The target is the ribosome maturation factor RimP from Synechococcaceae.

Target sequence: MVHPLVPQVETLAAPVAAKLGFEVVNVIFHTNHNPPVLRVDIRPQDPSQATALEHCEIMSLALEECLDAADLVTGNYVLEISSPGIAEVLSSERDFEVFKGFPVEVTLEPPHKGRQSWVGTLVERQPDALIIAQKGRRIKLPRGAVQAVTLREGIPE

Starting minibinder: SRIERLERLIRENPEDLLGFALRRPRRARSSGRPAERPYPALRVPGGGSLVFDAEGRIVELRNEEYTLEFLIRYLENVEELRERRR

This is the structural model for those sequences.
Amino acid sequence: MVHPLVPQVETLAAPVAAKLGFEVVNVIFHTNHNPPVLRVDIRPQDPSQATALEHCEIMSLALEECLDAADLVTGNYVLEISSPGIAEVLSSERDFEVFKGFPVEVTLEPPHKGRQSWVGTLVERQPDALIIAQKGRRIKLPRGAVQAVTLREGIPE
Amino acid sequence: SRIERLERLIRENPEDLLGFALRRPRRARSSGRPAERPYPALRVPGGGSLVFDAEGRIVELRNEEYTLEFLIRYLENVEELRERRR
């Protein structure tokens, strides 16, 4: 279930991104917005670099030229060039530093103290433990049992 | 204000923005209307977002309380991590 324009945009955008040193991560066409939004997520091919706003500016100019020449989209729309979104599932060591204080859900297998799901505020991840806080109490979860740590909706503390 | 605090954090940490975007309004070729200037935006999980003017000032917020708390905490954590040089 994908808007027919998405594959066509992917085909145009991939070589444009590659020539500029980026890769296309995702293409989404939000037809429920007014005007509709065509979103293209990019990141640098060099994994040591993070996506910066200037990368989005460069890609936006290049891709808009290609889209205009191909005349793919009829009517008004917004071209949105974006960094990849934050994965709701935390994975990198950096993630566990920069999301300290954020509400998370921890999924465990095997369960810890009979619970497969623990909700709390992220405190830190140690070599052997994941520490969350619940109402001011620190809870140590065995790191080897952690299957996923997911950002939850809620205001960081 | 918290908006001014966020504007400073964004200005001082331009390489560490997550979910940022550049929005470029596009018009149908046949419309004849002039192109609008592109504008930056940031997206956060859960549907929060903000939009900037050309001077980098925040001019629109969706889900304001959540968006402000998310980005301020995130960017403060980023600054703290950078200062530790981990």

All structures and effects here come from a prediction model rather than measurement, and real binding may differ.

## Round 1

Binder R23 forms a salt bridge with target E80, and binder Y66 rests on target G154. What do R23M and Y66W do?

Prediction: Little changes, and the starting design remains the parent. M23 loses the bridge but still packs against target V78 and E80, while W66 touches target P156. The bridge may be dispensable.

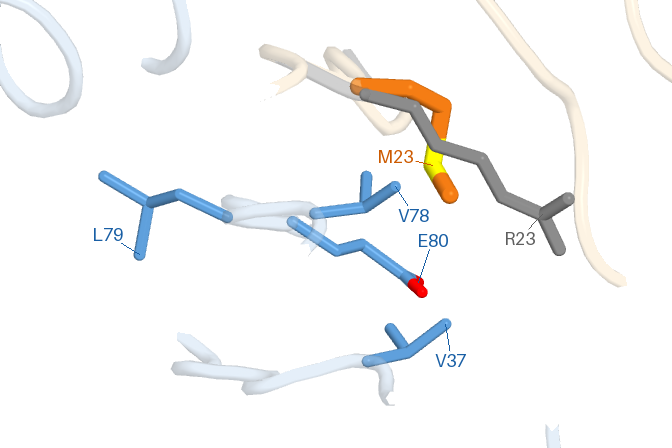
R23M near target V78 and E80, with the old side chain gray, the new one orange and target residues blue. Here and below, any dashes link polar atoms that lie close in one sampled model; the text follows the consensus of the predictions, so the two can differ.

## Round 2

Binder Y74 hydrogen-bonds to target R94 and packs on V98 and F99; binder R33 has no steady contact. How do R33H and Y74W fare?

Prediction: The effect is neutral, so neither is kept. H33 makes no lasting contact. W74 loses the hydrogen bond but also reaches target I86 and F102, perhaps an even trade.

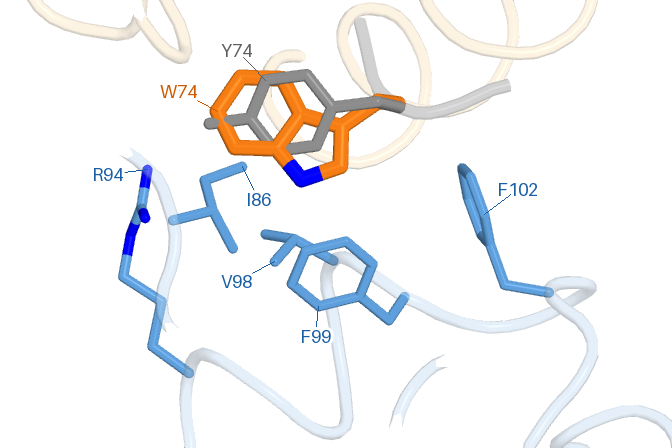
Y74W among target I86, R94, V98, F99 and F102.

## Round 3

On the binder's first strand, F20 covers target T51, A52, L53 and C56, while R26 forms salt bridges with target E64 and D68. What follows from F20M and R26P?

Prediction: Expected binding holds level, and the parent stays. M20 packs only on target L53. P26 loses its bridges and backbone bond to target Y77, but binder R27 takes over the bridges, possibly compensating.

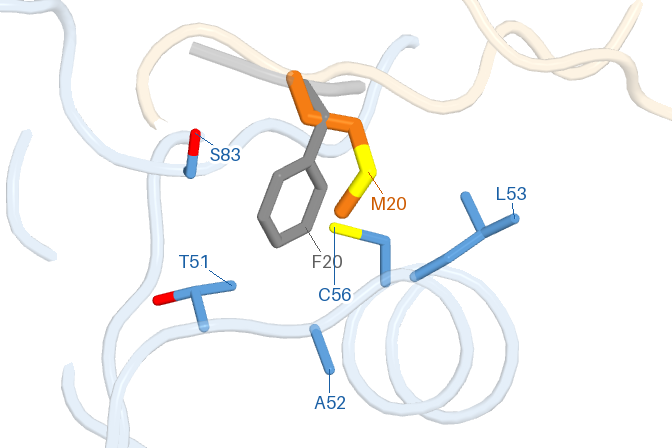
F20M beside target T51, A52, L53 and C56.

## Round 4

Binder R43 hydrogen-bonds to target S82 near the like-charged R39, and helical F70 contacts target I86 and F102. What about R43G with F70W?

Prediction: The variant is expected to be a weaker binder and is dropped. The pose shifts, G43 hardly reaches the target, and W70 retains only target F102. Glycine may loosen the binder's second strand, though neither edit is isolated.

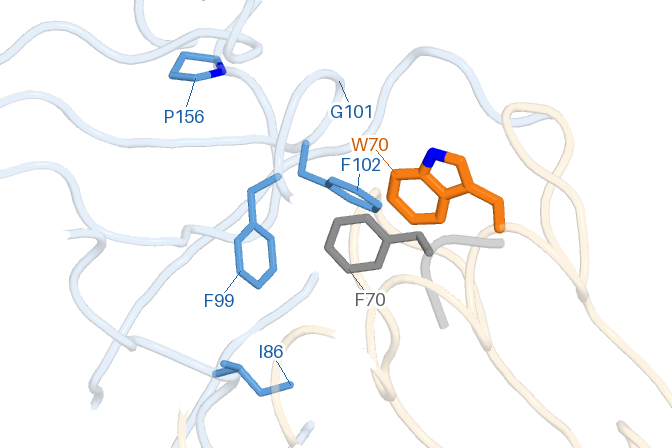
F70W near target I86, F99 and F102.

## Round 5

Binder L22 packs on target C56 and E57 and pairs backbones with I81; binder R27 touches target N76. What happens with L22P and R27L?

Prediction: The effect is negative, and the parent stands. The binder shifts, and both new residues merely graze the target. Proline has no backbone NH to donate, so it probably disrupts the strand pairing.

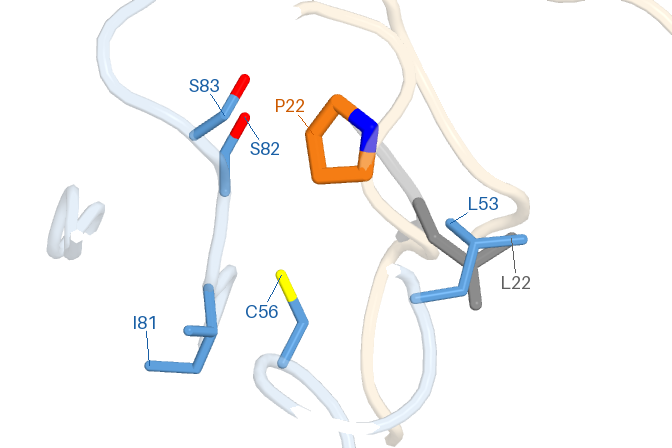
L22P near target C56 and I81, with the old binder overlaid on the new pose.

## Round 6

In a binder loop, P14 has no steady contact, while L18 touches target I86 and F99. Where do P14R and L18P lead?

Prediction: This design is expected to be a stronger binder and becomes the parent. R14 brushes target L53, P18 keeps only target I86, and binder P45 gains target E88. Contacts hardly explain the gain; relocating the proline may favor the loop's bound shape.

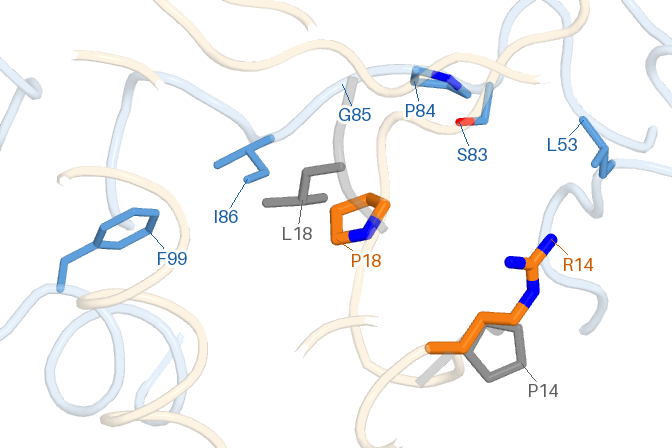
L18P and P14R near target L53, I86 and F99.

## Round 7

Binder L22 lies against target C56 and E57, while helical L68 has no steady contact. How do L22I and L68R compare with the parent?

Prediction: A much weaker binder is expected, so both are discarded. I22 retains leucine's contacts and adds target L53, R68 finds no partner, and binder P45 loses target I86 and E88. The size of the drop is unexplained, though branching at 22 or charge at 68 could strain the structure.

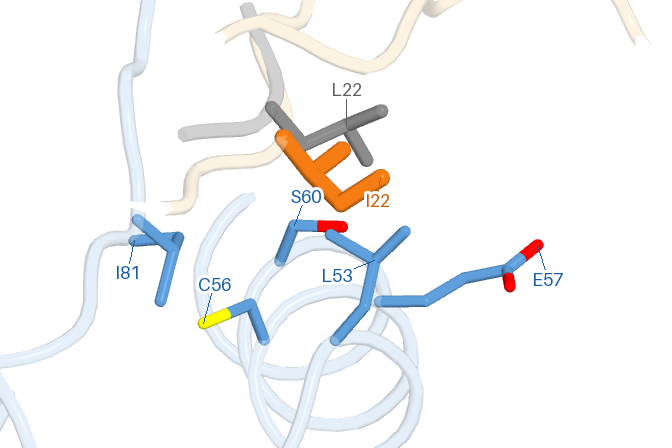
L22I beside target L53, C56, E57 and I81.

## Round 8

On the binder's second helix, E69 touches target I155, and F70 packs on target I86, F102 and L151. What comes of E69A and F70W?

Prediction: The effect is positive, and both carry forward. A69 barely meets the target, while W70 sits against target I86, F99 and F102. The broader ring plausibly suits this hydrophobic patch, but given round 4, any benefit depends on context.

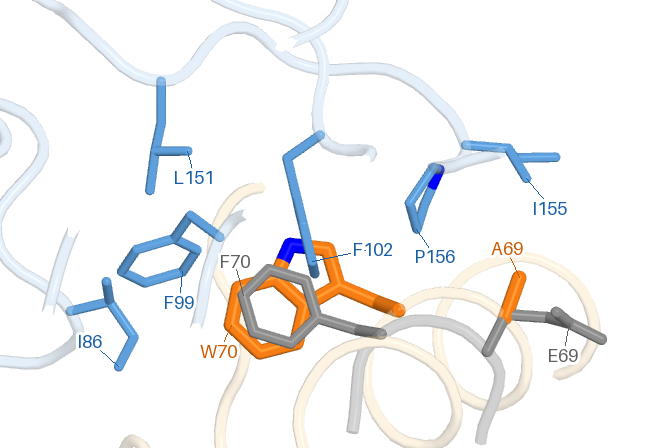
F70W and E69A near target I86, F99, F102 and I155.

## Round 9

Binder R26 bridges target E64 and D68. Binder R73 hydrogen-bonds to the backbone of target K100 and E157 and packs on F102 and P156. What if R26A and R73A shorten both?

Prediction: Expected binding weakens, and the parent stays. A26 still pairs with target Y77 and A73 still packs, but both arginines' polar side-chain contacts vanish. Either loss could be responsible.

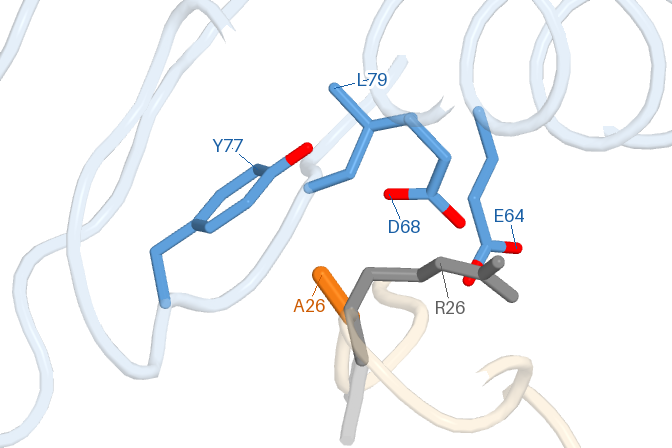
R26A near target E64, D68 and Y77.

## Round 10

Binder R14 has no steady contact, while F20 spans target T51, A52, L53 and C56 and pairs with S83. What do R14K and F20V bring?

Prediction: The result is expected to be a stronger binder, making it the new parent. K14 stays free. V20 gives up target C56 but holds T51, A52, L53 and the S83 pairing, and binder P40 gains target L53. Compact, strand-favoring valine may fit better, though it is not tested alone.

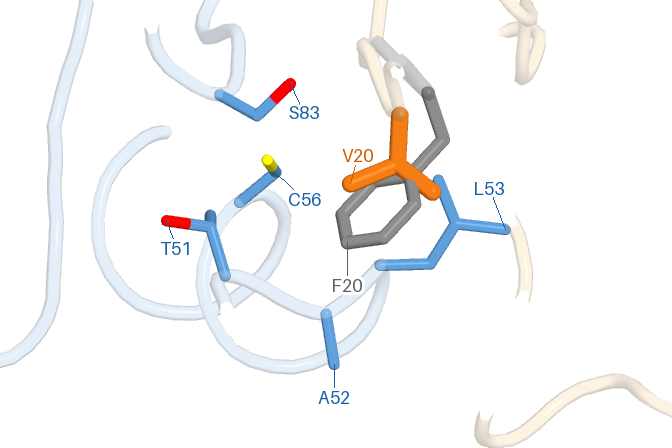
F20V beside target T51, A52, L53 and S83.

## Round 11

Binder K14 has no lasting contact, and Y66 rests on target G154. Do K14R and Y66V matter?

Prediction: Expected binding is about the same, and neither is adopted. Neither new residue holds the target, suggesting that position 66 contributes little and that valine mattered more than lysine in round 10.

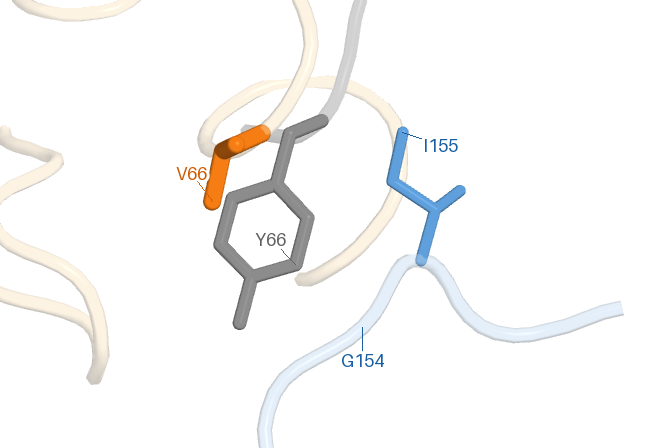
Y66V near target G154 and I155.

## Round 12

Binder A21 sits against target E80 and S82, while loop residue L17 has no steady contact. How do L17V and A21R turn out?

Prediction: The effect is strongly negative, and the parent is retained. V17 skims target T51, and R21 gains a salt bridge with target E80. Binder R43 loses target R39, so crowding is possible, but so is a disturbed loop.

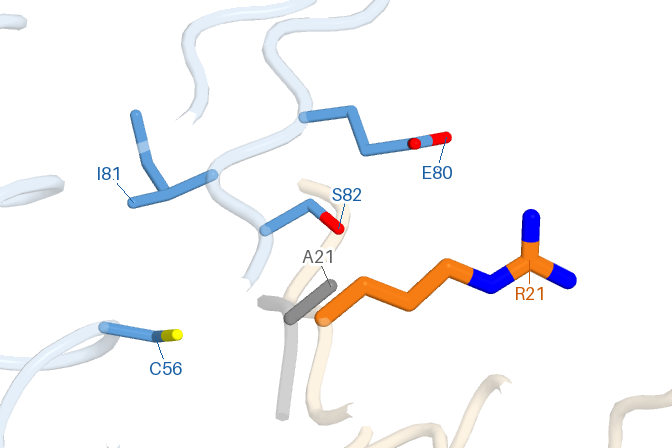
A21R beside target E80 and S82.

## Round 13

Binder F52, on the third strand, packs on target L53, and binder R73 grips target K100, F102, P156 and E157. What results from F52K and R73N?

Prediction: This variant is expected to be a far weaker binder and is set aside. Neither replacement keeps a steady contact, and binder V20 loses target T51 and L53. Lysine probably suits that hydrophobic cluster poorly, and asparagine lacks arginine's reach.

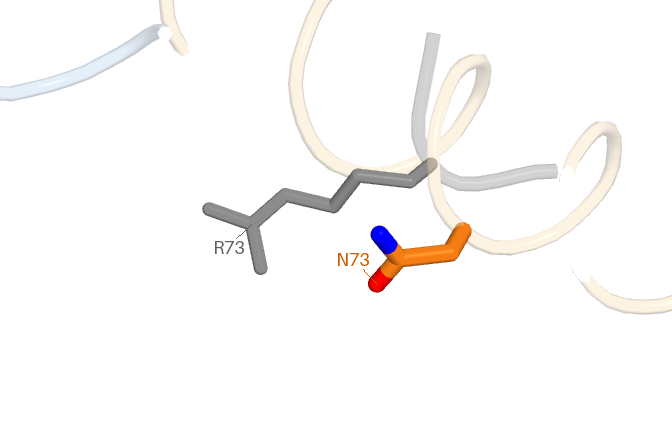
R73N, with the old binder overlaid on the new pose and no target residue close enough to draw.

## Round 14

Binder R24 bonds to target S60 and bridges E64, while loop residue A28 touches target G75 and N76. What is the effect of R24Q and A28E?

Prediction: It is roughly neutral, leaving the parent in place. E28 keeps alanine's contacts, and Q24 retains only the backbone pairing with target L79, which may matter more than the charge.

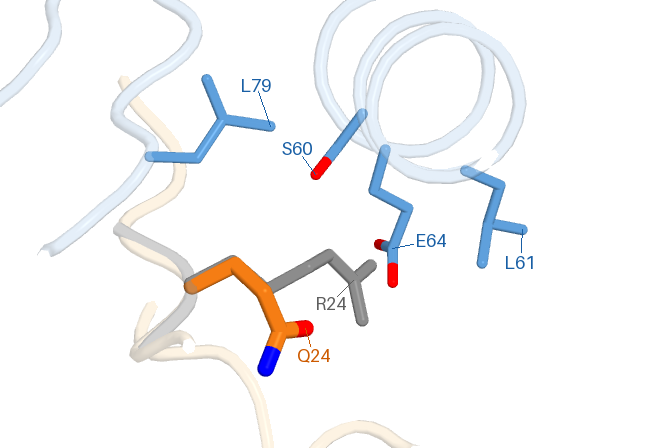
R24Q near target S60, E64 and L79.

## Round 15

Binder A21 touches target E80 and S82, and helical N77 bonds to the backbone of target V98 and K100. What about A21Y with N77Q?

Prediction: A weaker binder is expected, so neither stays. Both keep their contacts, but binder R43 loses target R39 and binder Y74 loses its bond to target R94. As in round 12, bulk at 21 may crowd its neighbors.

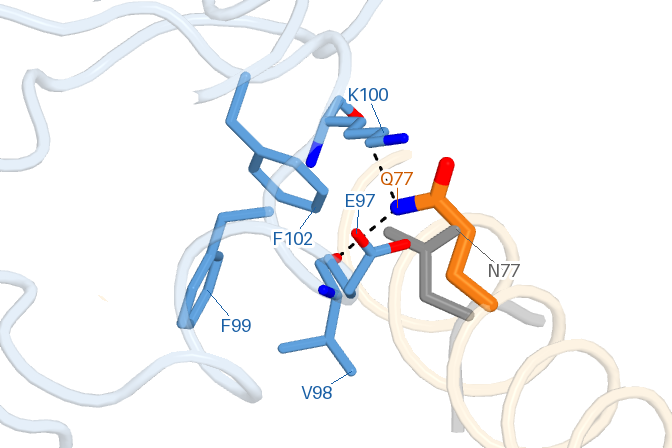
N77Q near target V98 and K100.

## Round 16

Binder E15 has no steady contact, and R26 bridges target E64 and D68. How does E15D fare alongside R26A?

Prediction: There is no clear effect, and the parent stays. D15 remains free. A26 loses its bridges but keeps pairing with target Y77, while binder R27 gains a bridge to target D71. This points toward R73A as the likelier cost in round 9.

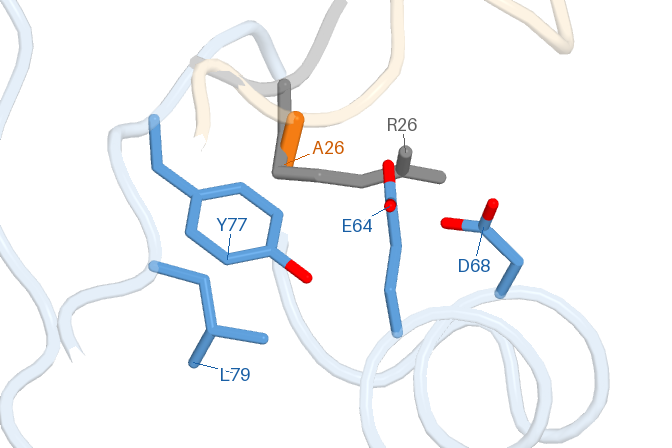
R26A beside target E64, D68 and Y77.

## Round 17

Binder P25 lightly touches target Y77 and V78, and binder R27 grazes target G75 and N76. What do P25A and R27K change?

Prediction: Expected binding barely moves, and neither is kept. Both replacements stay at the fringe of the interface, which probably explains the tolerance.

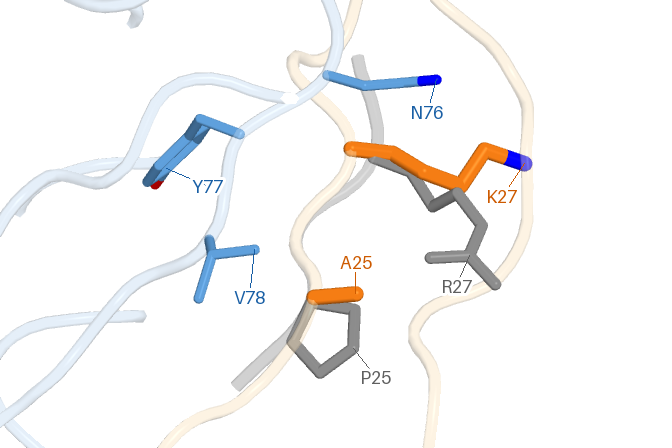
R27K and P25A near target N76, Y77 and V78.

## Round 18

Binder V20 packs on target T51, A52 and L53, while helical V78 skims target R94 and V98. What happens with V20Y and V78I?

Prediction: The effect is negative, and the parent holds. I78 packs on target V98, but Y20 loses target T51, and binder Y74 loses its bond to target R94. Tyrosine may be too bulky at 20, though either edit could contribute.

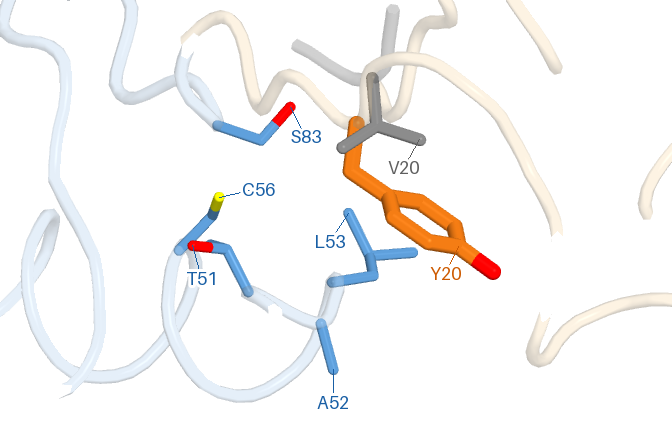
V20Y beside target T51, A52 and L53.

## What the predictions favor

The best design comes from round 10 and carries P14K, L18P, F20V, E69A and F70W. It is expected to be a much stronger binder than the start, with a confidently predicted interface.

Final sequence: SRIERLERLIRENKEDLPGVALRRPRRARSSGRPAERPYPALRVPGGGSLVFDAEGRIVELRNEEYTLAWLIRYLENVEELRERRR

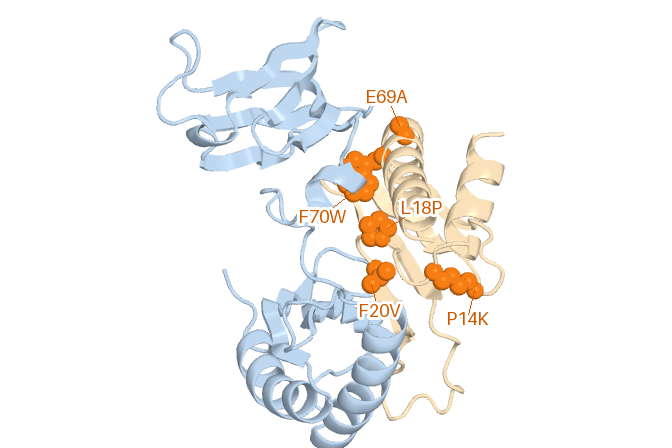
The final complex, with the target pale blue, the binder pale orange and changed side chains as orange spheres.

Because edits came in pairs, single-position preferences are inferences. The predictions favor a binder strand that pairs backbones with target S83, I81, L79 and Y77, with compact valine at 20, small alanine at 21 and leucine at 22. Binder F52 adds hydrophobic cover over target L53, and proline at 18 appears to suit the preceding loop.

On the helix, they favor aromatics at 70 and 74 against target I86, V98, F99 and F102, alanine at 69 alongside W70, and a long arginine at 73 reaching the target's backbone. The salt bridges from binder 23, 24 and 26 each look replaceable. The changes to avoid are bulk at 21, proline or isoleucine at 22, glycine at 43, charge at 52 or 68, and shorter side chains at 73.